# Mutational analysis of a nanobody designed against UPF0102 protein A3D77_06570

The target was the UPF0102 protein A3D77_06570 from Candidatus Gottesmanbacteria, and the sequence used may represent a single domain of it.

Target sequence: MNSPLLPHNLNLGSIGEEIASSYLQKKGFHIIDKNFRIRGGEIDLIGIWGKILIFIEVKTRIGDTFGPPEEAIDKRKLYHVTKSAEYYKLLHPHLPDTMRIDAVCISLKNDLTLEYINHYENVTG

Starting nanobody (VHH, 115 residues): QVQLQESGGGLVQAGGSLRLSCAVSGISSSIDVAYWYRQAPGKQRELVAIIFGSGRRGYADSAKGRFTISRDNTKNTVYLQMDNLKPEDTAVYYCNAFDFISSYWGQGTQVTVSS

Predicted structure:
């Protein structure tokens, strides 16, 4: 049972981020940044919806091993995303003060075609 | 209903070129993600190329440098330009596209590369 071969120059994370970005843009999000990194954390996608600054965690899985969405959303990871989001806002004070962390969960079949995509708003509460 | 139709396959000598087309009809919005796959006799279907809504592209190692995926959103058509073809490229080539609701396959087009 071998994992599917990924395209040259693409890993599963980047495939998921491309799919999530296109999906969110169709929902009316304006994606303004990707792969923001600081020591101790990173944010996969950053966007604006109306007057809300939204930080997005993207989770991508291949095959039949995808668990419930709550299991894909790690509280330890969300803590680090929250800290990275606070720092991002500090660096960009002109962006909206209302902030939110969302998750996008993507399940791909073994041939990398889409099985499903789910968007979970405000996963930190 | 959404339909995908591949065309452009055929018999070609090694070193030659072919351009495959995948025309998408019945779709209510533009194509977001599109793929080309191939399956040779006795082998598993393998990804050849992918193109995202952003225009970013990815290629299997066997295709890189020889094949180019592209799209024309005004015609809802995805292309695979195949250059410097080799006998090992002989396969049925399939396109796949999805619109975040469903994924759609074509029926395939045969490419045969003679030595």

The site on the target comprised a loop near the N-terminus (P7 to L10), a helical face (S14 to K27) and a segment near the C-terminus (D111 to I117). The starting nanobody met the first loop with CDR2 and nearby framework, the helix with all three CDRs, and the C-terminal segment mainly with Y35, Y37, F98 and W105. Residues were numbered sequentially along each chain, without an antibody numbering scheme.

All structures and outcomes were computational predictions, and none was measured in the laboratory. Each round mutated the baseline, meaning the best design up to that point, and was compared with it.

## Round 1: G58→K

G58→K in CDR2 performed on a par with the baseline in silico and was not kept. The glycine had only grazed target P7 and L10, whereas lysine lay along target L10, S14 and I15 and hydrogen-bonded to S14. Binder I50, F52 and R56 lost packing against the target's N-terminal loop while CDR2 gained helix contacts, so gains and losses may have cancelled.

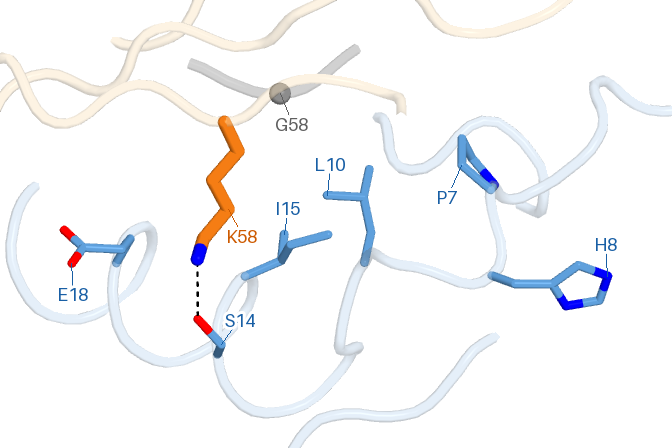
G58→K near target P7, L10, S14 and I15, with the old side chain in gray, the new one in orange and target residues in blue. Only one of the repeated predictions is pictured each time, with dashes for its possible hydrogen bonds; only those that persist from model to model count as bonds in the text.

## Round 2: G58→A

With G58→A, the design underperformed the baseline in silico. The added methyl group rested against target L10, but in CDR1, S29 lost its hydrogen bond and D32 its salt bridge to target K26. A small shift of the whole nanobody could have linked these distant changes. Glycine was retained.

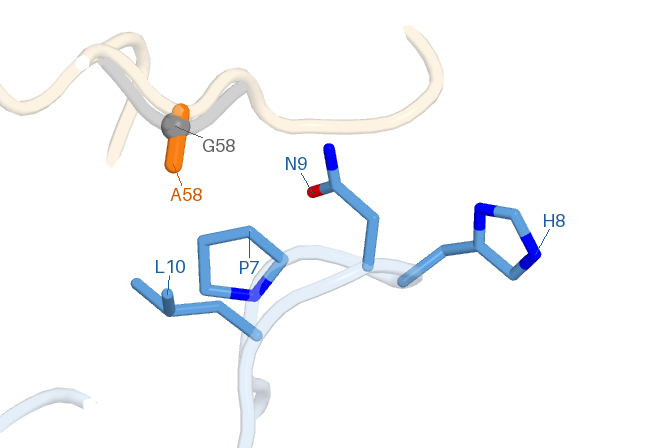
G58→A beside target P7, H8, N9 and L10.

## Round 3: D32→N

The CDR1 mutation D32→N outperformed the baseline in silico by a wide margin and was carried forward. Aspartate had hydrogen-bonded to target S22 and formed a salt bridge with target K26. Asparagine instead lay against target I19 and hydrogen-bonded to its backbone. Binder V33 and F52 also reached I19, and F98 reached target I117, although S29 lost its hydrogen bond to K26. In this background, the neutral amide may have allowed closer packing on the hydrophobic part of the helix.

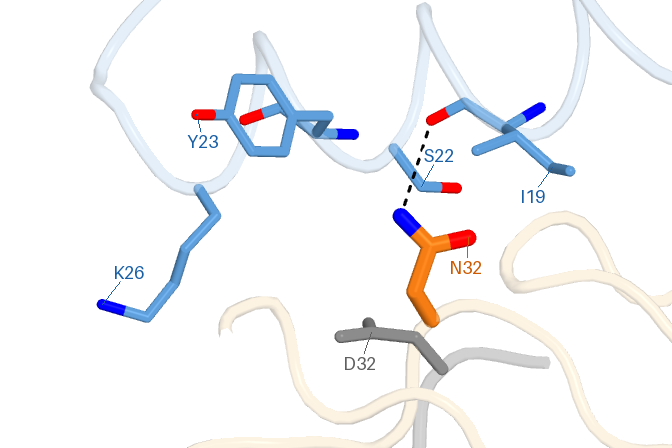
D32→N with target I19, S22, Y23 and K26.

## Round 4: S103→H

S103→H in CDR3 underperformed heavily in silico and was discarded. Serine had scarcely met target T113 and L114, while histidine packed against both and hydrogen-bonded to the L114 backbone. However, binder N32 and V33 lost their hold on target I19. The local gain seemingly came at the expense of the fit on the helix.

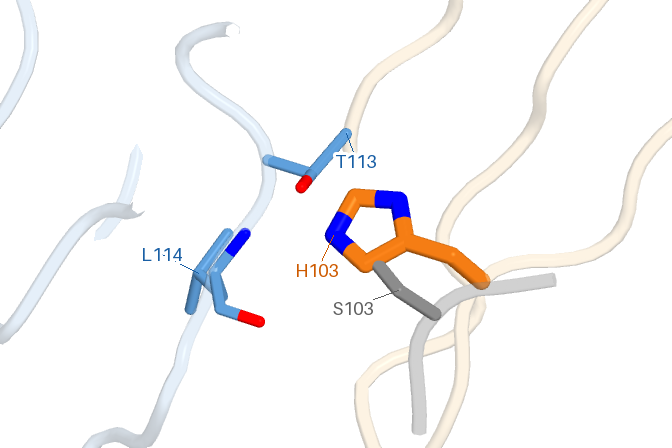
S103→H next to target T113 and L114.

## Round 5: S54→A

The design carrying S54→A in CDR2 greatly underperformed the baseline in silico. The serine had hydrogen-bonded to target E18, which an alanine side chain cannot do. The mutant could not be placed reliably on the target, suggesting that this hydroxyl helped to anchor CDR2. Serine stayed.

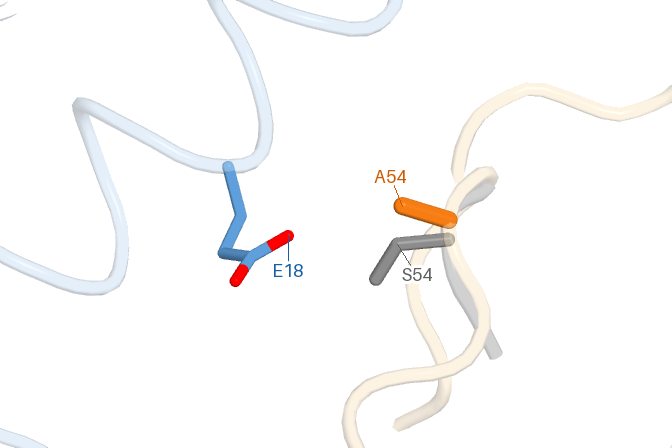
S54→A and target E18.

## Round 6: N32→T

N32→T in CDR1 also underperformed by a large margin in silico and was dropped. Threonine touched target S22 but reproduced neither the packing nor the backbone hydrogen bond that asparagine had made at target I19. Binder V33 left I19 and F100 left S22, while S30 gained hydrogen bonding to target K26. The shorter, branched side chain may have lacked the reach needed here.

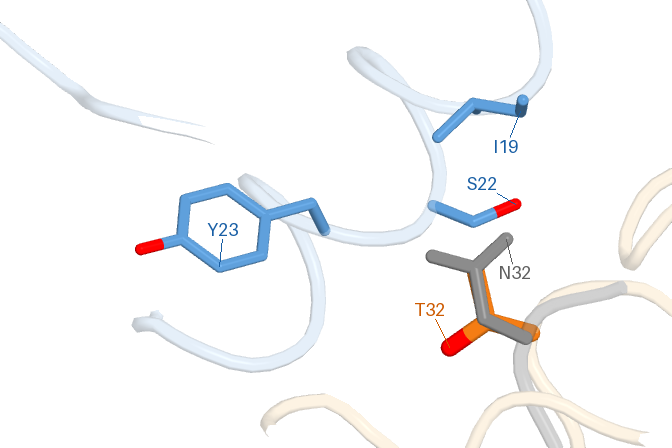
N32→T facing target I19, S22 and Y23.

## Round 7: G58→S

In silico, G58→S underperformed the baseline severely and was not adopted. Glycine had sat loosely by target P7, H8 and L10, and serine merely brushed L10. Next door, binder Y59 lost its main-chain hydrogen bond with target H8. Serine thus appeared to disturb the backbone pairing without adding anything in return.

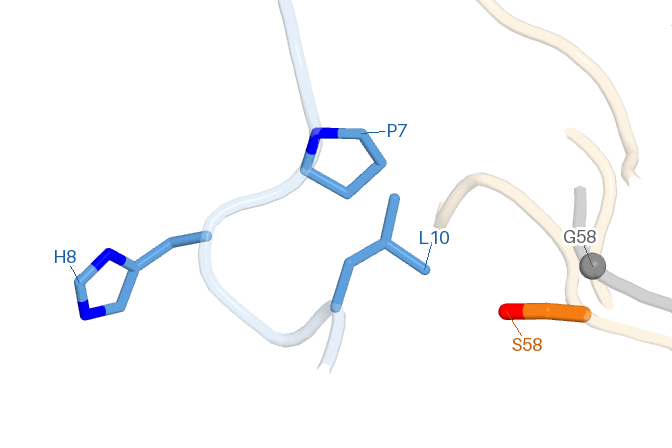
G58→S near target P7, H8 and L10.

## Round 8: S29→A, F52→W and Y59→T

Together, S29→A in CDR1 and F52→W and Y59→T in CDR2 strongly underperformed in silico, and all were rejected. S29 had touched target K26, F52 had nestled among target L10, I15, E18 and I19, and Y59 had paired with the backbone of target H8. No dependable arrangement of the complex emerged. Tryptophan may have been too large for the space around F52, but no mutation could be singled out.

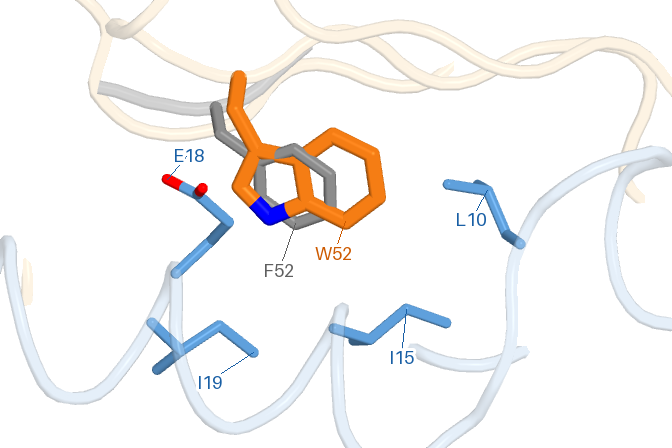
F52→W among target L10, I15, E18 and I19.

## Round 9: F100→L

The CDR3 mutation F100→L underperformed in silico, leaving the baseline unchanged. Phenylalanine had covered target S22, Y23 and K26, whereas leucine reached only Y23 and K26. Binder N32 also stopped packing against target I19. A broad aromatic ring probably covered this stretch of helix better than a smaller aliphatic group.

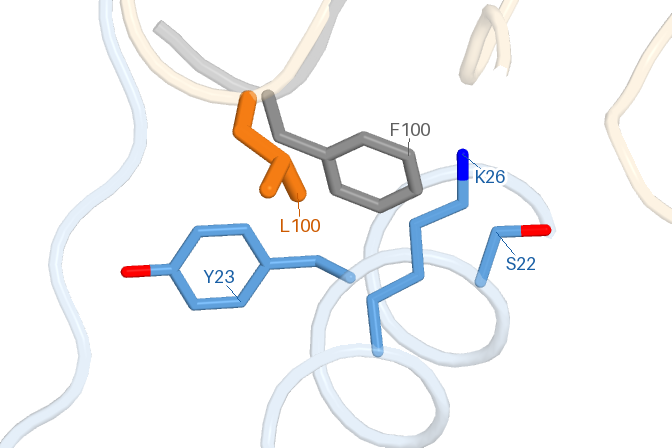
F100→L against target S22, Y23 and K26.

## Round 10: G58→Y

G58→Y underperformed the baseline considerably in silico and was set aside. Unlike glycine, tyrosine packed against target L10 and hydrogen-bonded to target S14. Yet binder I50 lost target P7, F52 lost L10, and R56 lost its hydrogen bond to the target N9 backbone. Lysine had made a similar trade without penalty in an earlier background, perhaps because it was more flexible and gained more helix contact.

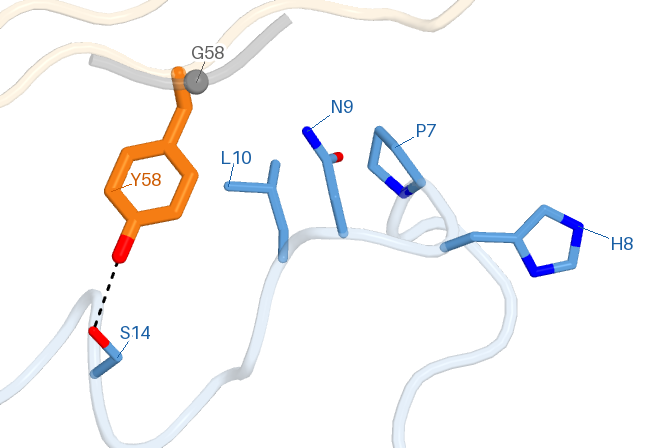
G58→Y with target P7, H8, N9, L10 and S14.

## Round 11: N96→G

Introducing N96→G at the base of CDR3 gave a design that underperformed drastically in silico, so asparagine was kept. It had rested against target T113, and without it the position of the nanobody became uncertain. That modest contact hardly explained so large an effect, and glycine may also have loosened the support for CDR3.

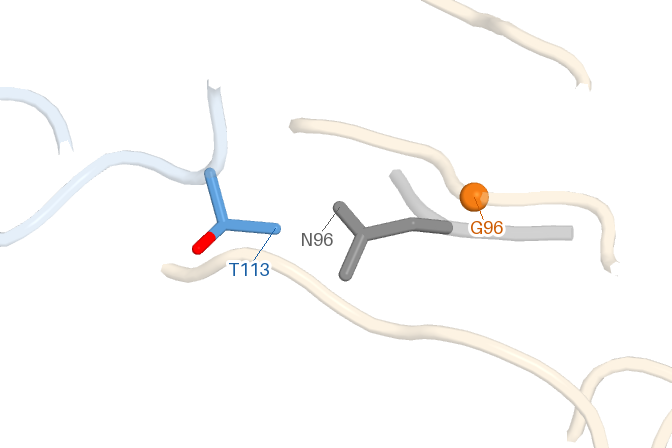
N96→G beside target T113.

## Round 12: F98→L

F98→L in CDR3 outperformed the baseline in silico and replaced it. Phenylalanine had contacted target L114 and I117, and leucine kept only L114. Elsewhere, binder D99 formed a salt bridge with target K26, F100 reached target K27 and N32 touched target S22. Binder F52 lost target I19, N96 lost its packing against target T113, and R56 lost its salt bridge with target E18. The smaller hydrophobic residue may have let CDR3 settle more favorably along the helix.

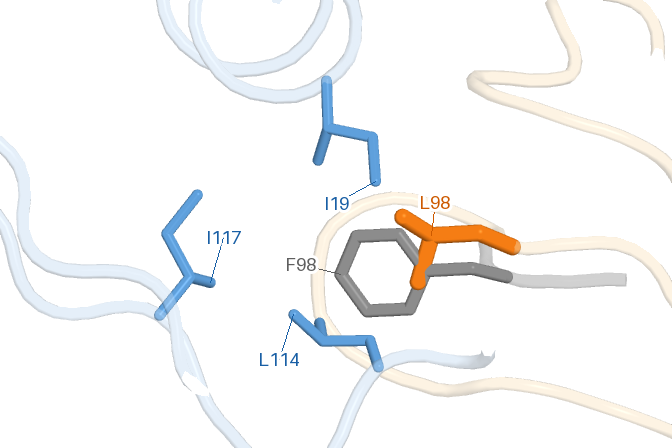
F98→L near target I19, L114 and I117.

## Round 13: N32→Y, F52→Y and L98→M

The combination of N32→Y, F52→Y and L98→M, spread across the CDRs, underperformed sharply in silico and was abandoned. N32 had engaged target I19 and S22, F52 target L10, I15 and E18, and L98 target L114. The mutant yielded no trustworthy binding geometry. Crowding at position 32 or a hydroxyl in the largely nonpolar surroundings of position 52 were possible causes, though neither was tested alone.

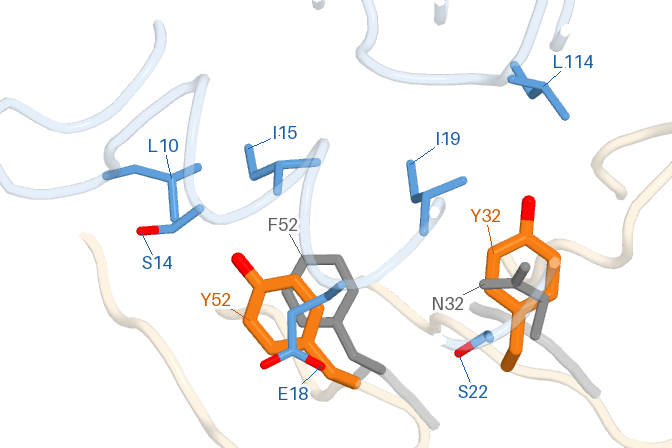
F52→Y and N32→Y with target L10, I15, E18, I19 and S22.

## Round 14: N32→D, D99→L and S103→N

N32→D in CDR1, joined by D99→L and S103→N in CDR3, outperformed the baseline in silico, and all three were carried forward. The restored aspartate gave up target I19, lay against target S22 and K26, and took over the K26 salt bridge from D99. L99 made no lasting contact with the target. N103, replacing a serine that had hardly engaged, packed against target T113 and hydrogen-bonded to the target L114 backbone. Binder L98 gained I19 as V33 lost it, and Y37 lost T113.

Credit could not be divided among the mutations. Set beside round 3, the result suggested that the preferred residue at position 32 depended on the accompanying CDR3.

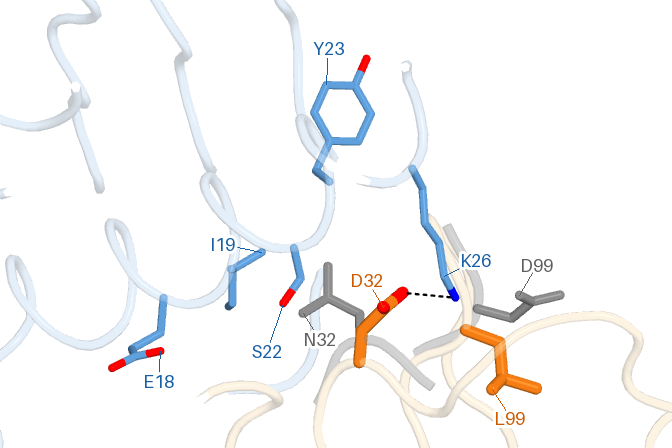
N32→D and D99→L near target I19, S22, Y23 and K26.

## Round 15: N96→H

N96→H in CDR3 matched the baseline in silico and was not retained. The asparagine now only skimmed target T113, whereas histidine packed against it. Binder Y37 regained T113 while N103 lost it, so contact with this threonine appeared simply to be redistributed.

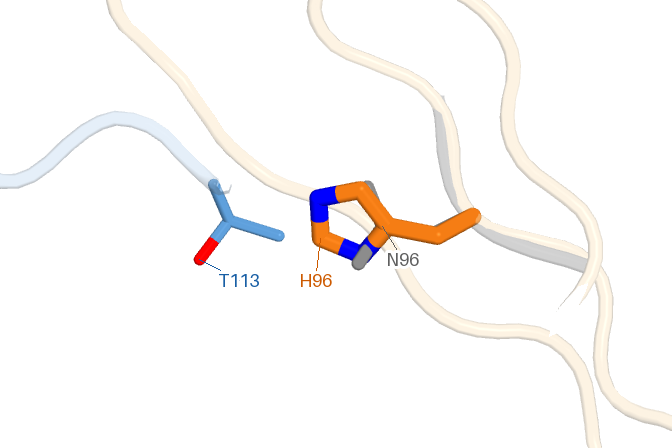
N96→H and target T113.

## Round 16: S30→D

Little changed in silico with S30→D in CDR1, and the baseline stood. Both residues hydrogen-bonded to target K26 through their own backbone, which probably made the side chain unimportant. The added negative charge formed no salt bridge.

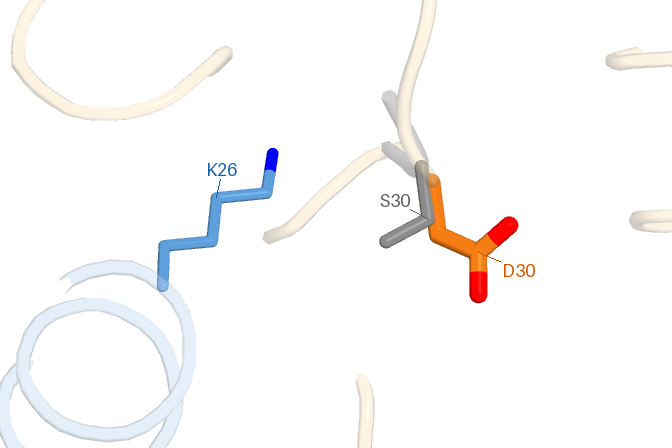
S30→D beside target K26.

## Round 17: S29→P

S29→P in CDR1 neither outperformed nor underperformed the baseline appreciably in silico, and serine remained. Proline gave up the serine's hydrogen bond to target K26 and retained only a glancing contact. That bond seemed dispensable, perhaps because binder S30 and D32 still held the lysine.

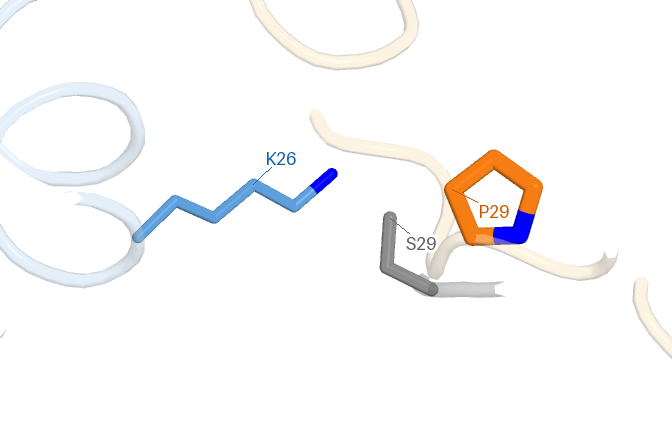
S29→P near target K26.

## Round 18: F52→L, G58→K and F100→L

A design combining F52→L and G58→K in CDR2 with F100→L in CDR3 underperformed very substantially in silico and was rejected. L52 kept target I15 and E18 but lost L10, which K58 now contacted. L100 kept target Y23 and K26 but lost K27. Binder I50 and R56 also let go of the target's N-terminal loop. The loss of both aromatic rings plausibly thinned the interface, although the individual effects were not separable.

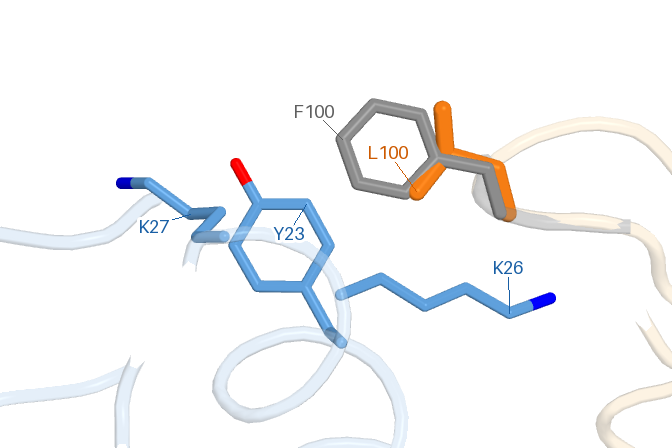
F100→L with target Y23, K26 and K27.

## Round 19: D32→N, F100→L and N103→H

When D32→N in CDR1 was paired with F100→L and N103→H in CDR3, the design underperformed in silico and was not kept. N32 replaced the salt bridge to target K26 with a hydrogen bond and did not return to target I19. L100 retained target Y23 but lost K26 and K27. H103 kept the contacts of N103 and added packing against target L114. Binder Y35, L98 and I101 lost target T113, I19 and I117, respectively. The outcome agreed with the earlier single mutations to L100 and H103, without establishing which change was responsible.

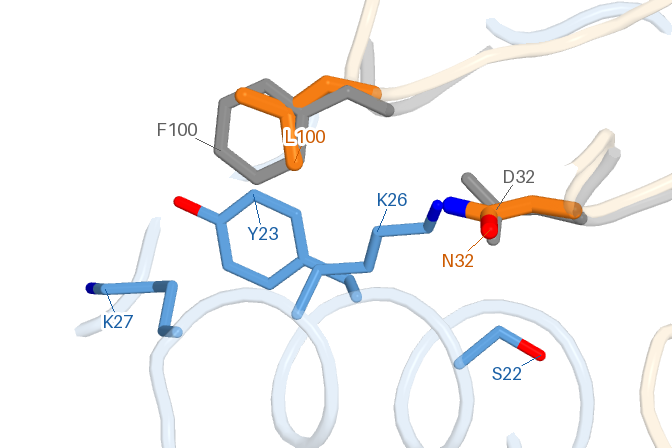
F100→L and D32→N against target S22, Y23, K26 and K27.

## Final design

The best design came from round 14. It far outperformed the starting nanobody in silico, and its interface was predicted with confidence. Because position 32 had reverted to aspartate, it differed from the start only by F98→L, D99→L and S103→N.

Final sequence: QVQLQESGGGLVQAGGSLRLSCAVSGISSSIDVAYWYRQAPGKQRELVAIIFGSGRRGYADSAKGRFTISRDNTKNTVYLQMDNLKPEDTAVYYCNALLFISNYWGQGTQVTVSS

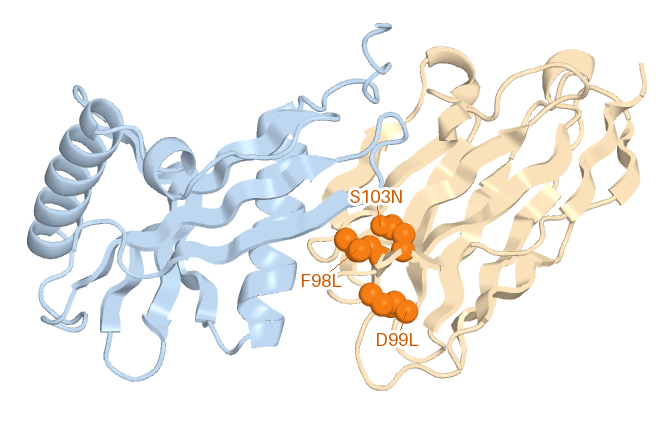
The final complex, with the target in pale blue, the nanobody in pale orange and the side chains that differ from the start as orange spheres.

## What the predictions favored against this target

Along the target helix, the predictions favored phenylalanine at binder position 52, against L10, I15 and E18, and a serine hydroxyl at 54 for E18. They also favored an aromatic ring at 100, across Y23, K26 and K27, and leucine over phenylalanine at 98, between I19 and L114. Position 32 suited aspartate or asparagine according to context. In the best design, aspartate paired with target K26 while position 99 was uncharged.

At the target's loops, backbone hydrogen bonds recurred: binder R56 to N9, Y59 to H8, Y37 to D111, Y35 to L112 and N103 to L114. Binder L47 and I50 covered target P7, and I101 met target Y23 and I117. Most of these binder residues were never mutated alone, so their importance was inferred from the models.

The predictions disfavored alanine at 54, threonine at 32, glycine at 96, leucine at 100 and histidine at 103. Position 58 was best left as glycine, with only lysine tolerated, and every combination that replaced F52 underperformed. P29, D30 and H96 were accepted without benefit. Overall, a new local contact was often not enough, and the predictions favored side chains that let the nanobody hold the helix and both flanking segments at once.